The target is a glutaredoxin family protein from Actinomycetota. The site in question combines a short stretch of helix, a beta strand and neighbouring loops rich in aromatic side chains, and the binder is a nanobody of 126 residues.

Target sequence: MGDGAAPRDADARRRLRPRRAAGRGGDRHAGHLPVAEVVLYHAEGCHLCERARGVVAGLRGELGFELREVDITGDPALEAEYRQWLPVVEIDGRRRFTYYVQPDAFRRAVAQAGR

Starting nanobody: EVQLVESGGGLVQAGDSLRLSCTASGRTSDIVVTAWFRQAPGKEREFVSVILWEDGTADYADSVRGRFSISADSAKNTVYLQMNSLKPEDTAVYYCAVILEGEGGSSGGRVPFHHWGQGTQVTVSS

Folding the sequences together gives this model.
């Protein structure tokens, strides 16, 4: 603990093992392109989460990414990991948003991720 | 290009109140989120409260819910943390941090904030 003056988290490499999203779109024809996989972590009673769910739902209609919603309420491991950062959006296993989902930034992150 | 200055800390007794301020300068029109964190000696920094500038939606850590209240004054580029019914456990350096428009998608590491104040000390004696 030698950096007592800096507020920035110096342990950025502590991002371990992002959870890989699974699931495929419903396209019945062969030849699909990689589709970004978005995970939204949320909890009961979380007002910021409700705002983010609305924004992400609207963007899904526009962008066509795969979405999984994970309710962390009552799960000790998920609560310890995500509660204080909610809502959390991961794209292809990387934490990209917390608290607020900015639509244009989200569009860019999804566009970058599918590659 | 955004600078944050916390103020309002001090030494108080249990049960007292304090109001912290986080005043921003520079690219203040780009701020979309302001949050408060705190760090007690020998402990990791922990979340306290957050507010969205767009509509004032806020949230709080369970340990402070009901005692602390966050608010924003856009005319002054300032976010306040009203801390009531203070306990010795609230003793910490309090930091504000912001997320600017466009930064959400490029967050890295464990905490997505790239802009932090220098902190203000709050000490609550028994």
């Amino acid at each position: 603990m030698g950096d007592g003056a800096a507020p920035r988290d110096a342990d950025a490499r502590r991002r371990l093992r992002p959870r890989r999203a699974a699931g495929r779109g419903g396209d019945r024809h062969a030849g699909h392109l990689p589709v970004a996989e978005v995970v939204l972590y949320h909890a009961e009673g979380c007002h910021l989460c409700e705002r983010a769910r609305g924004v992400v739902a609207g963007l899904r209609g526009e962008l066509g990414f795969e979405l999984r919603e994970v309710d962390i309420t009552g799960d000790p491991a998920l609560e310890a990991e995500y509660r204080q950062w909610l809502p959390v959006v991961e794209i292809d296993g990387r934490r990209r948003f917390t608290y607020y989902v900015q639509p244009d930034a989200f569009r860019r992150a999804v566009a970058q991720a599918g590659r | 290009e955004v600078q944050l200055v916390e103020s309002g800390g001090g030494l108080v007794q249990a049960g007292d109140s304090l109001r912290l301020s986080c005043t921003a300068s520079g690219r203040t029109s780009d701020i979309v989120v302001t949050a408060w964190f705190r760090q007690a000696p020998g402990k990791e920094r922990e979340f306290v409260s957050v507010i969205l500038w767009e509509d004032g939606t806020a949230d709080y850590a369970d340990s402070v819910r009901g005692r602390f209240s966050i608010s924003a004054d856009s005319a002054k580029n300032t976010v306040y943390l009203q801390m009531n019914s203070l306990k010795p456990e609230d003793t910490a350096v309090y930091y504000c941090a912001v997320i600017l428009e466009g930064e959400g998608g490029s967050s890295g590491g464990r905490v997505p904030f790239h802009h932090w104040g220098q902190g203000t000390q709050v000490t609550v004696s028994s």

Every structure and binding outcome here is a computer prediction, not a measurement. Residues are numbered sequentially along each chain, without an antibody numbering scheme.

At the start, the nanobody's CDR2 lies against the target's helix at His47, Leu48 and Arg51. Side chains from all three CDRs surround the target's loop residues Tyr99 and Tyr100, CDR3 also reaches its strand at Arg96 and Thr98, and the framework meets its Gln84 and Trp85. Each mutant carries one swap in the nanobody and is compared with the template, meaning the best design so far.

The first mutant changes Val50 to Leu in CDR2, where valine touches the target's Leu48 and Tyr99. Predicted binding is reduced. Leucine keeps Leu48 but loses Tyr99, the nanobody moves, and its Phe47 gives up a backbone hydrogen bond to the target's Gln84. The longer side chain probably does not fit the space.

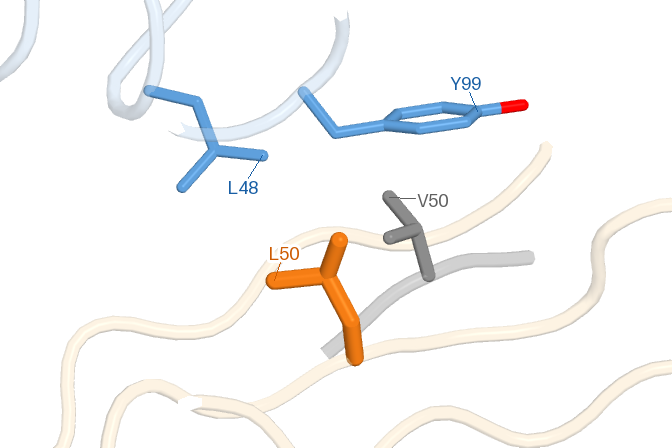
Val50 to Leu beside the target's Leu48 and Tyr99, with the old side chain in gray, the new one in orange and target residues in blue. Only one of the repeated predictions is pictured each time, with dashes for its possible hydrogen bonds; the text follows the consensus of the predictions, so the two can differ.

Phe113 to Tyr adds a hydroxyl to a CDR3 ring that rests against the target's Tyr99. This swap is predicted to impair binding. The ring contact survives, but the binder's Asp55 and Thr57 lose some packing against the target's helix. The hydroxyl gains no hydrogen bond to the target, so it may be a polar group buried without compensation.

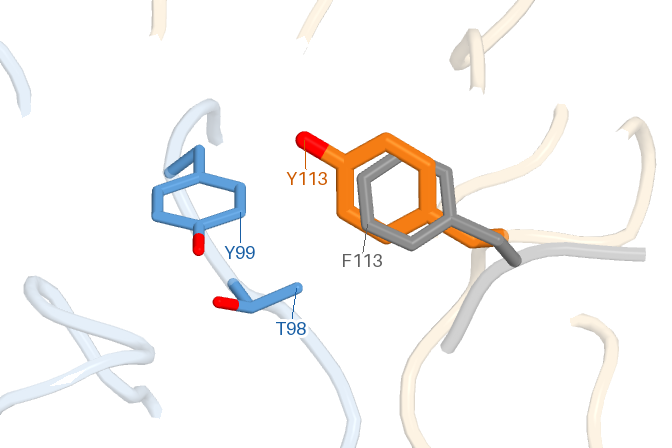
Phe113 to Tyr, with the target's Thr98 and Tyr99.

Leu52 to Phe enlarges a CDR2 residue nestled among the target's Leu48, Arg51 and Tyr100. The mutant is expected to be a much weaker binder. Phenylalanine reaches the same partners, but the nanobody is displaced, its Phe47 leaving the target's Gln84 and its Val50 leaving Tyr99. The ring probably acts as a wedge.

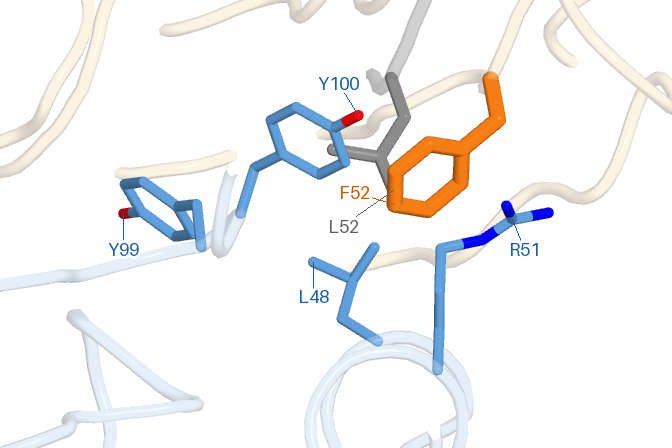
Leu52 to Phe among the target's Leu48, Arg51, Tyr99 and Tyr100.

Glu103 to Gly removes a CDR3 side chain that only grazes the target's Gln102. Predicted binding is essentially unchanged, and the template stays. Glycine makes faint contact with the target's Phe97 and Ala105, and the binder's Gly105 loses its hydrogen bond to Arg96 as the complex resettles. The glutamate seems to contribute little.

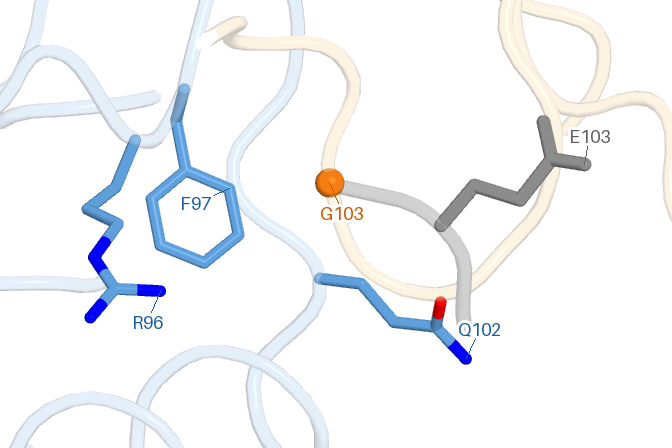
Glu103 to Gly near the target's Arg96, Phe97 and Gln102.

In CDR1, Val32 to Ser replaces a side chain that leans on the target's Tyr100. This mutant comes out behind in the prediction. Serine still touches Tyr100 and adds a hydrogen bond to the target's Gln102, while the nanobody repositions and CDR2 loosens on the helix. The new bond apparently cannot replace valine's nonpolar fit against the ring.

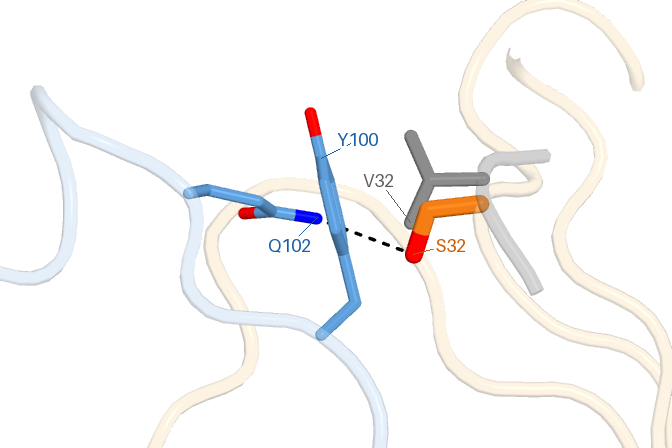
Val32 to Ser, with the target's Tyr100 and Gln102.

Ile99 to Lys alters a CDR3 residue in light contact with the target's Thr98, Tyr99 and Gln102. The swap is predicted to be deleterious. Lysine hydrogen bonds to the backbone of Thr98, but the bonds from the binder's Phe47 to Gln84 and from its Glu54 to Tyr100 disappear. A long, charged side chain probably suits this aromatic neighbourhood less than a compact hydrophobic one.

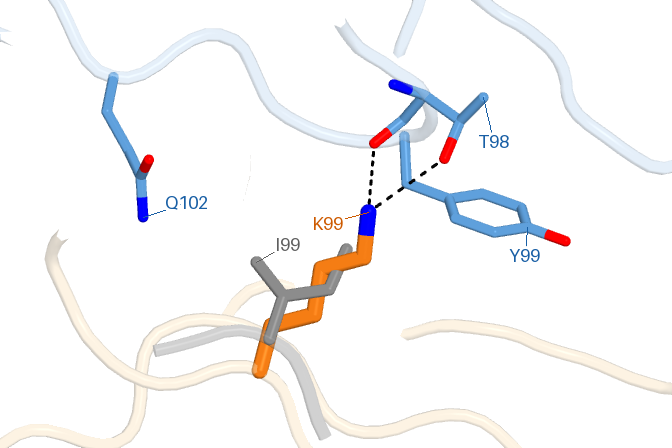
Ile99 to Lys beside the target's Thr98, Tyr99 and Gln102.

Leu52 to Val shortens the CDR2 side chain that touches the target's Leu48, Arg51 and Tyr100. Predicted binding is improved, and this mutant becomes the template. Valine keeps those partners, and the binder's Asp59 now meets the target's Cys46 and His47, hydrogen bonding to the backbone of His47. Taken with the phenylalanine result, this suggests that less bulk here lets CDR2 settle closer to the helix.

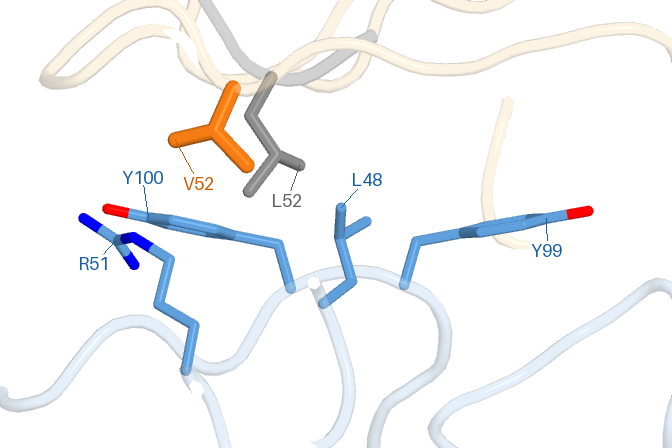
Leu52 to Val among the target's Leu48, Arg51, Tyr99 and Tyr100.

Arg110 to Pro changes a CDR3 residue that has no lasting contact with the target. The mutant is expected to be a much stronger binder and becomes the template, carrying Val52 with it. Proline lies against the target's Arg15, and in the adjusted complex the binder's Val33 and Phe37 engage Tyr99 and Trp85 respectively, though its Pro112 leaves Tyr99. Proline restricts backbone motion and may hold the loop in a useful shape. Removing a positive charge near an arginine-rich surface could also help, and this swap cannot separate the two effects.

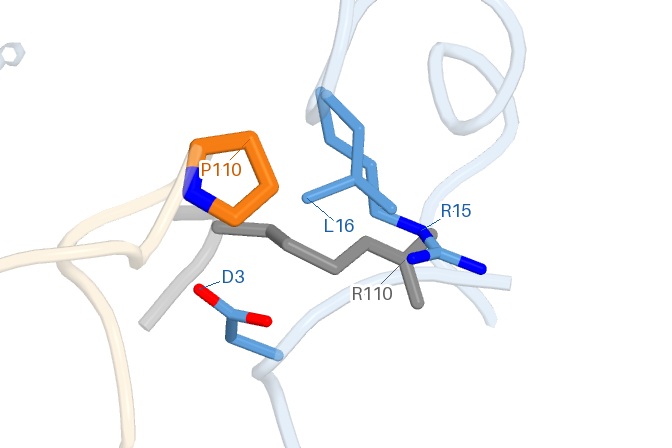
Arg110 to Pro near the target's Asp3, Arg15 and Leu16, with the old binder laid onto the new pose.

Ser106 to Ala takes the hydroxyl from a CDR3 residue that brushes the target's Arg95 and Arg96. Predicted binding is sharply reduced. Alanine is just as marginal a contact, now also skimming Phe97, but the nanobody shifts and its Gly105 loses a backbone hydrogen bond to Arg96. A polar side chain may help this stretch of loop sit against the target's strand.

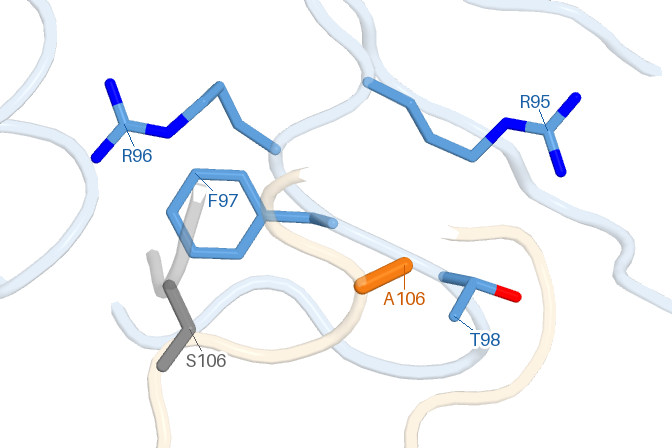
Ser106 to Ala along the target's Arg95, Arg96, Phe97 and Thr98, with the old binder laid onto the new pose.

Asp55 to Glu lengthens a CDR2 residue that lies against the target's Arg51 and forms a salt bridge with it. This is predicted to impair binding severely. The salt bridge persists, yet the binder's Val50, Val52 and Asp59 lose contact with Leu48, Arg51 and Cys46 respectively. The extra methylene probably pushes CDR2 off the helix, so reach matters as well as charge.

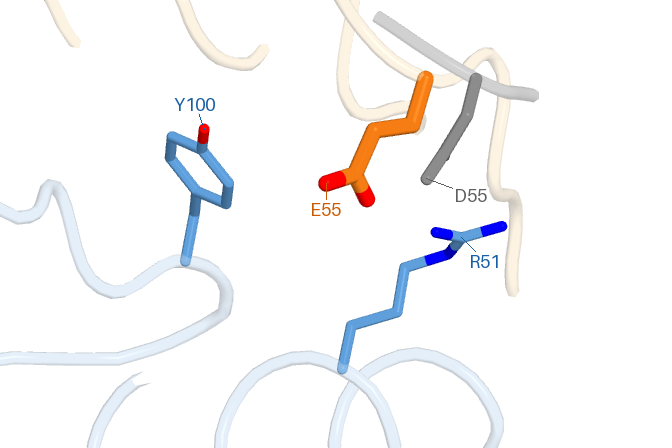
Asp55 to Glu, with the target's Arg51 and Tyr100.

Ser106 to Asp puts a negative charge on the CDR3 residue that skims the target's Arg95 and Arg96. The swap is predicted to be neutral, and serine stays in the template. Aspartate only grazes Arg96 and forms no salt bridge, while the binder's Pro112 picks up the target's Tyr99. That aspartate is tolerated where alanine is not fits a preference for a small polar residue.

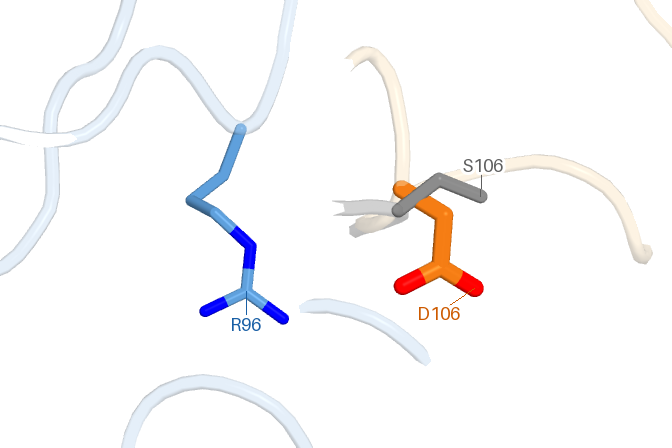
Ser106 to Asp beside the target's Arg96.

Val111 to Ala trims a CDR3 residue that, in this template, only lightly touches the target's Trp85. The mutant falls behind in the prediction. Alanine and the neighbouring Pro110 both close in on Trp85, but the binder's Val33 loses Tyr99 and its Leu100 loses a backbone hydrogen bond to the target's Gln102. Valine may be a spacer that keeps the loop in position.

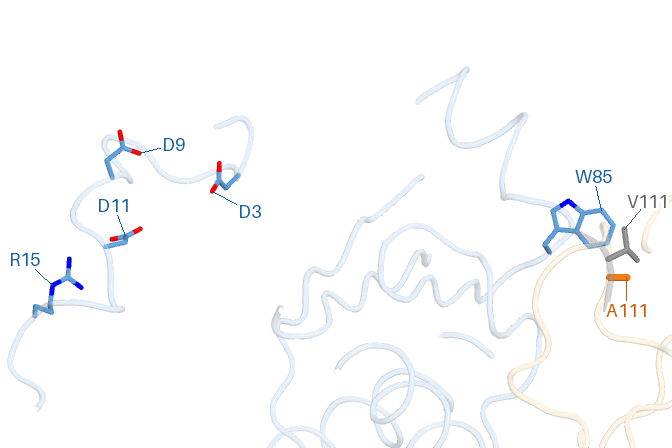
Val111 to Ala, with the target's Asp3, Asp9, Asp11, Arg15 and Trp85.

Ile99 to Trp enlarges a CDR3 residue that by now sits against the target's Tyr99. A much weaker binder is expected. Tryptophan meets the target's Thr98 and Tyr100 instead, the binder's Val33 also leaves Tyr99, and its Phe47 loses the hydrogen bond to Gln84. Like lysine, tryptophan probably reaches too far for a space that isoleucine fits.

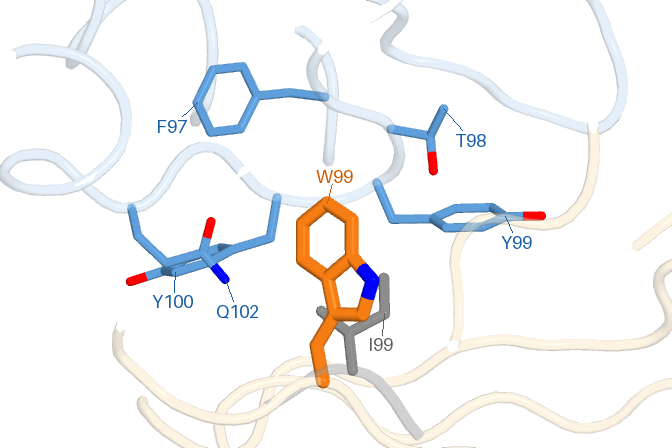
Ile99 to Trp among the target's Phe97, Thr98, Tyr99, Tyr100 and Gln102.

Val50 to Leu is now made in the template holding Val52 and Pro110, where Val50 still touches the target's Leu48 and Tyr99. Predicted binding is greatly reduced. Leucine keeps both partners this time, but the binder's Val33 and Phe37 lose Tyr99 and Trp85, and its Glu101 comes near the target's like-charged Asp104. In both backgrounds the nanobody moves and its Phe47 loses the bond to Gln84, which points to crowding.

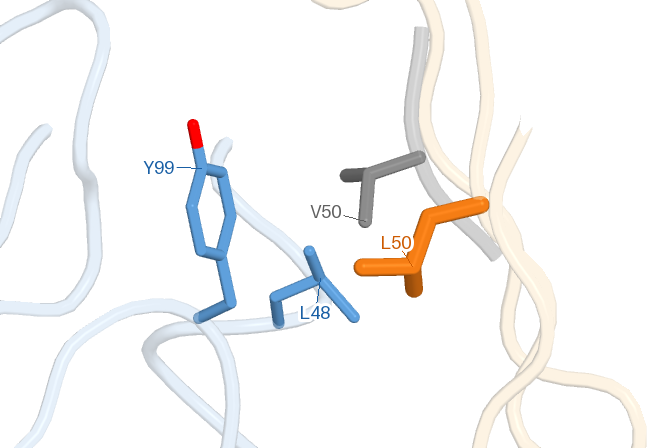
Val50 to Leu in the later template, with the target's Leu48 and Tyr99.

Gly104 to Gln adds a side chain where CDR3 passes lightly over the target's Arg96, Phe97, Gln102 and Ala105. The swap is predicted to be deleterious. Glutamine touches the target's Phe97, Tyr100 and Gln102 and hydrogen bonds to the backbone of the latter two, but the binder's Leu100 loses its own bond to Gln102. The added contacts do not explain the result; perhaps the loop needs glycine's flexibility.

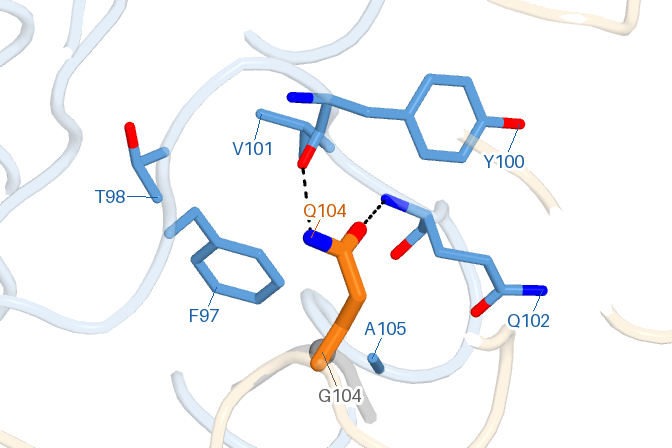
Gly104 to Gln among the target's Phe97, Thr98, Tyr100, Val101, Gln102 and Ala105.

Glu101 to Tyr replaces a CDR3 residue that rests on the target's Gln102. This is predicted to impair binding. Tyrosine hydrogen bonds to the target's Asp104, but the binder's Val33, Glu54 and Gly105 lose interactions with Tyr99, Tyr100 and Arg96 respectively, and its Arg65 nears the target's Arg83. Accommodating the ring seems to cost more than the new bond returns.

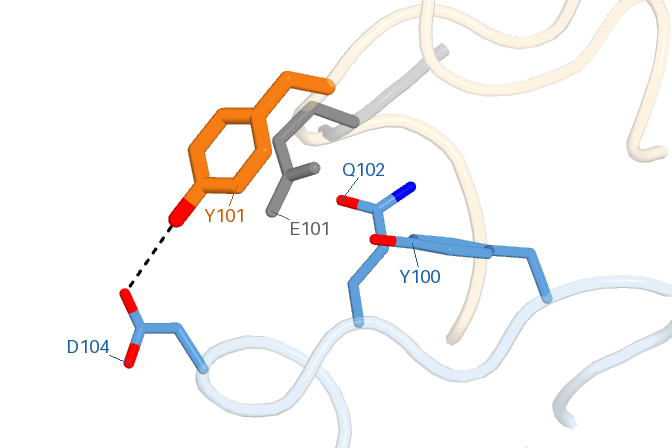
Glu101 to Tyr near the target's Tyr100, Gln102 and Asp104.

Val32 to Met lengthens the CDR1 side chain lying against the target's Tyr100. The mutant comes out far behind in the prediction. Methionine still touches Tyr100, but the nanobody is displaced and its Val33 loses the target's Tyr99. With serine also disfavoured, this position appears to need a side chain that is both compact and nonpolar.

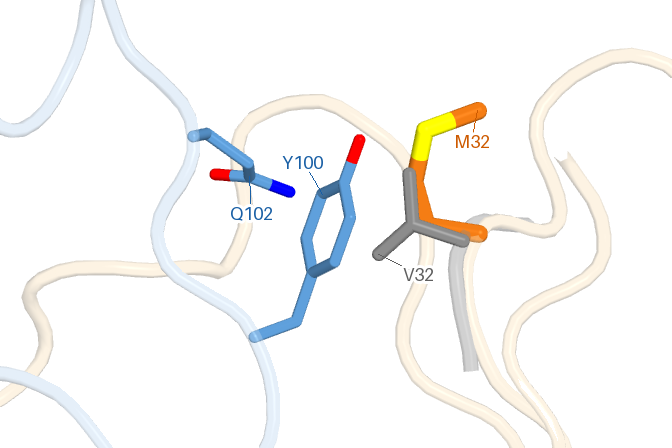
Val32 to Met, with the target's Tyr100 and Gln102.

Val33 to Asp places a charge in CDR1 where valine touches both Tyr99 and Tyr100 of the target. Predicted binding is drastically reduced. No reliable arrangement of the complex emerges, so the new contacts cannot be described. A plausible cause is the cost of stripping water from a carboxylate to set it against aromatic rings.

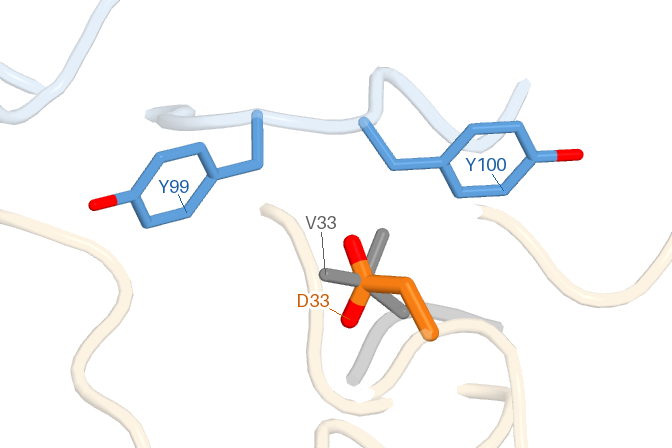
Val33 to Asp, with the target's Tyr99 and Tyr100.

The best design overall carries Leu52 to Val and Arg110 to Pro. It is expected to be a much stronger binder than the starting nanobody, and its interface is predicted with confidence.

Final nanobody: EVQLVESGGGLVQAGDSLRLSCTASGRTSDIVVTAWFRQAPGKEREFVSVIVWEDGTADYADSVRGRFSISADSAKNTVYLQMNSLKPEDTAVYYCAVILEGEGGSSGGPVPFHHWGQGTQVTVSS

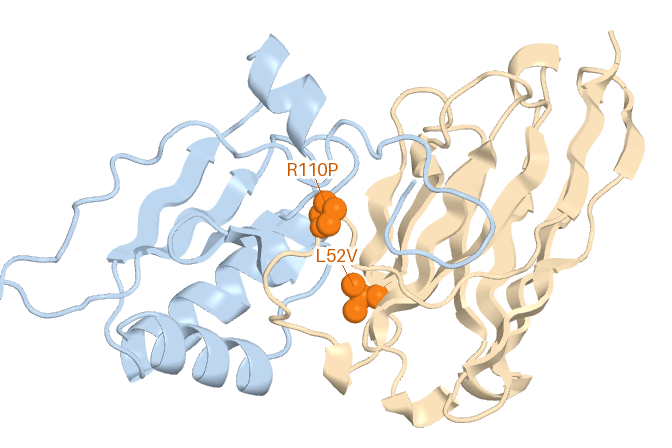
The whole final complex, with the target in pale blue, the binder in pale orange and the side chains that differ from the start as orange spheres.

For this target, the predictions favor compact hydrophobic side chains around its Tyr99, Tyr100 and Leu48: valine at binder positions 32, 33, 50 and 52, and isoleucine at 99, with phenylalanine at 113 alongside. At the target's helix they favor the short Asp55 against Arg51, in an arrangement where the binder's Glu54 shares that arginine and its Asp59 reaches the backbone of His47 and Leu48. The framework's Phe37 and Phe47 complete the interface at the target's Trp85 and Gln84, though neither was varied.

In CDR3, the predictions favor proline at 110, valine at 111, glutamate over tyrosine at 101, glycine at 104 and a small polar residue at 106, with the backbone hydrogen bonding to the target's Arg96 and Gln102. Position 103 tolerates losing its side chain. The changes to avoid are extra bulk in the hydrophobic core, charged or polar groups against the target's tyrosines, and swaps that win a local hydrogen bond while unseating the rest of the nanobody.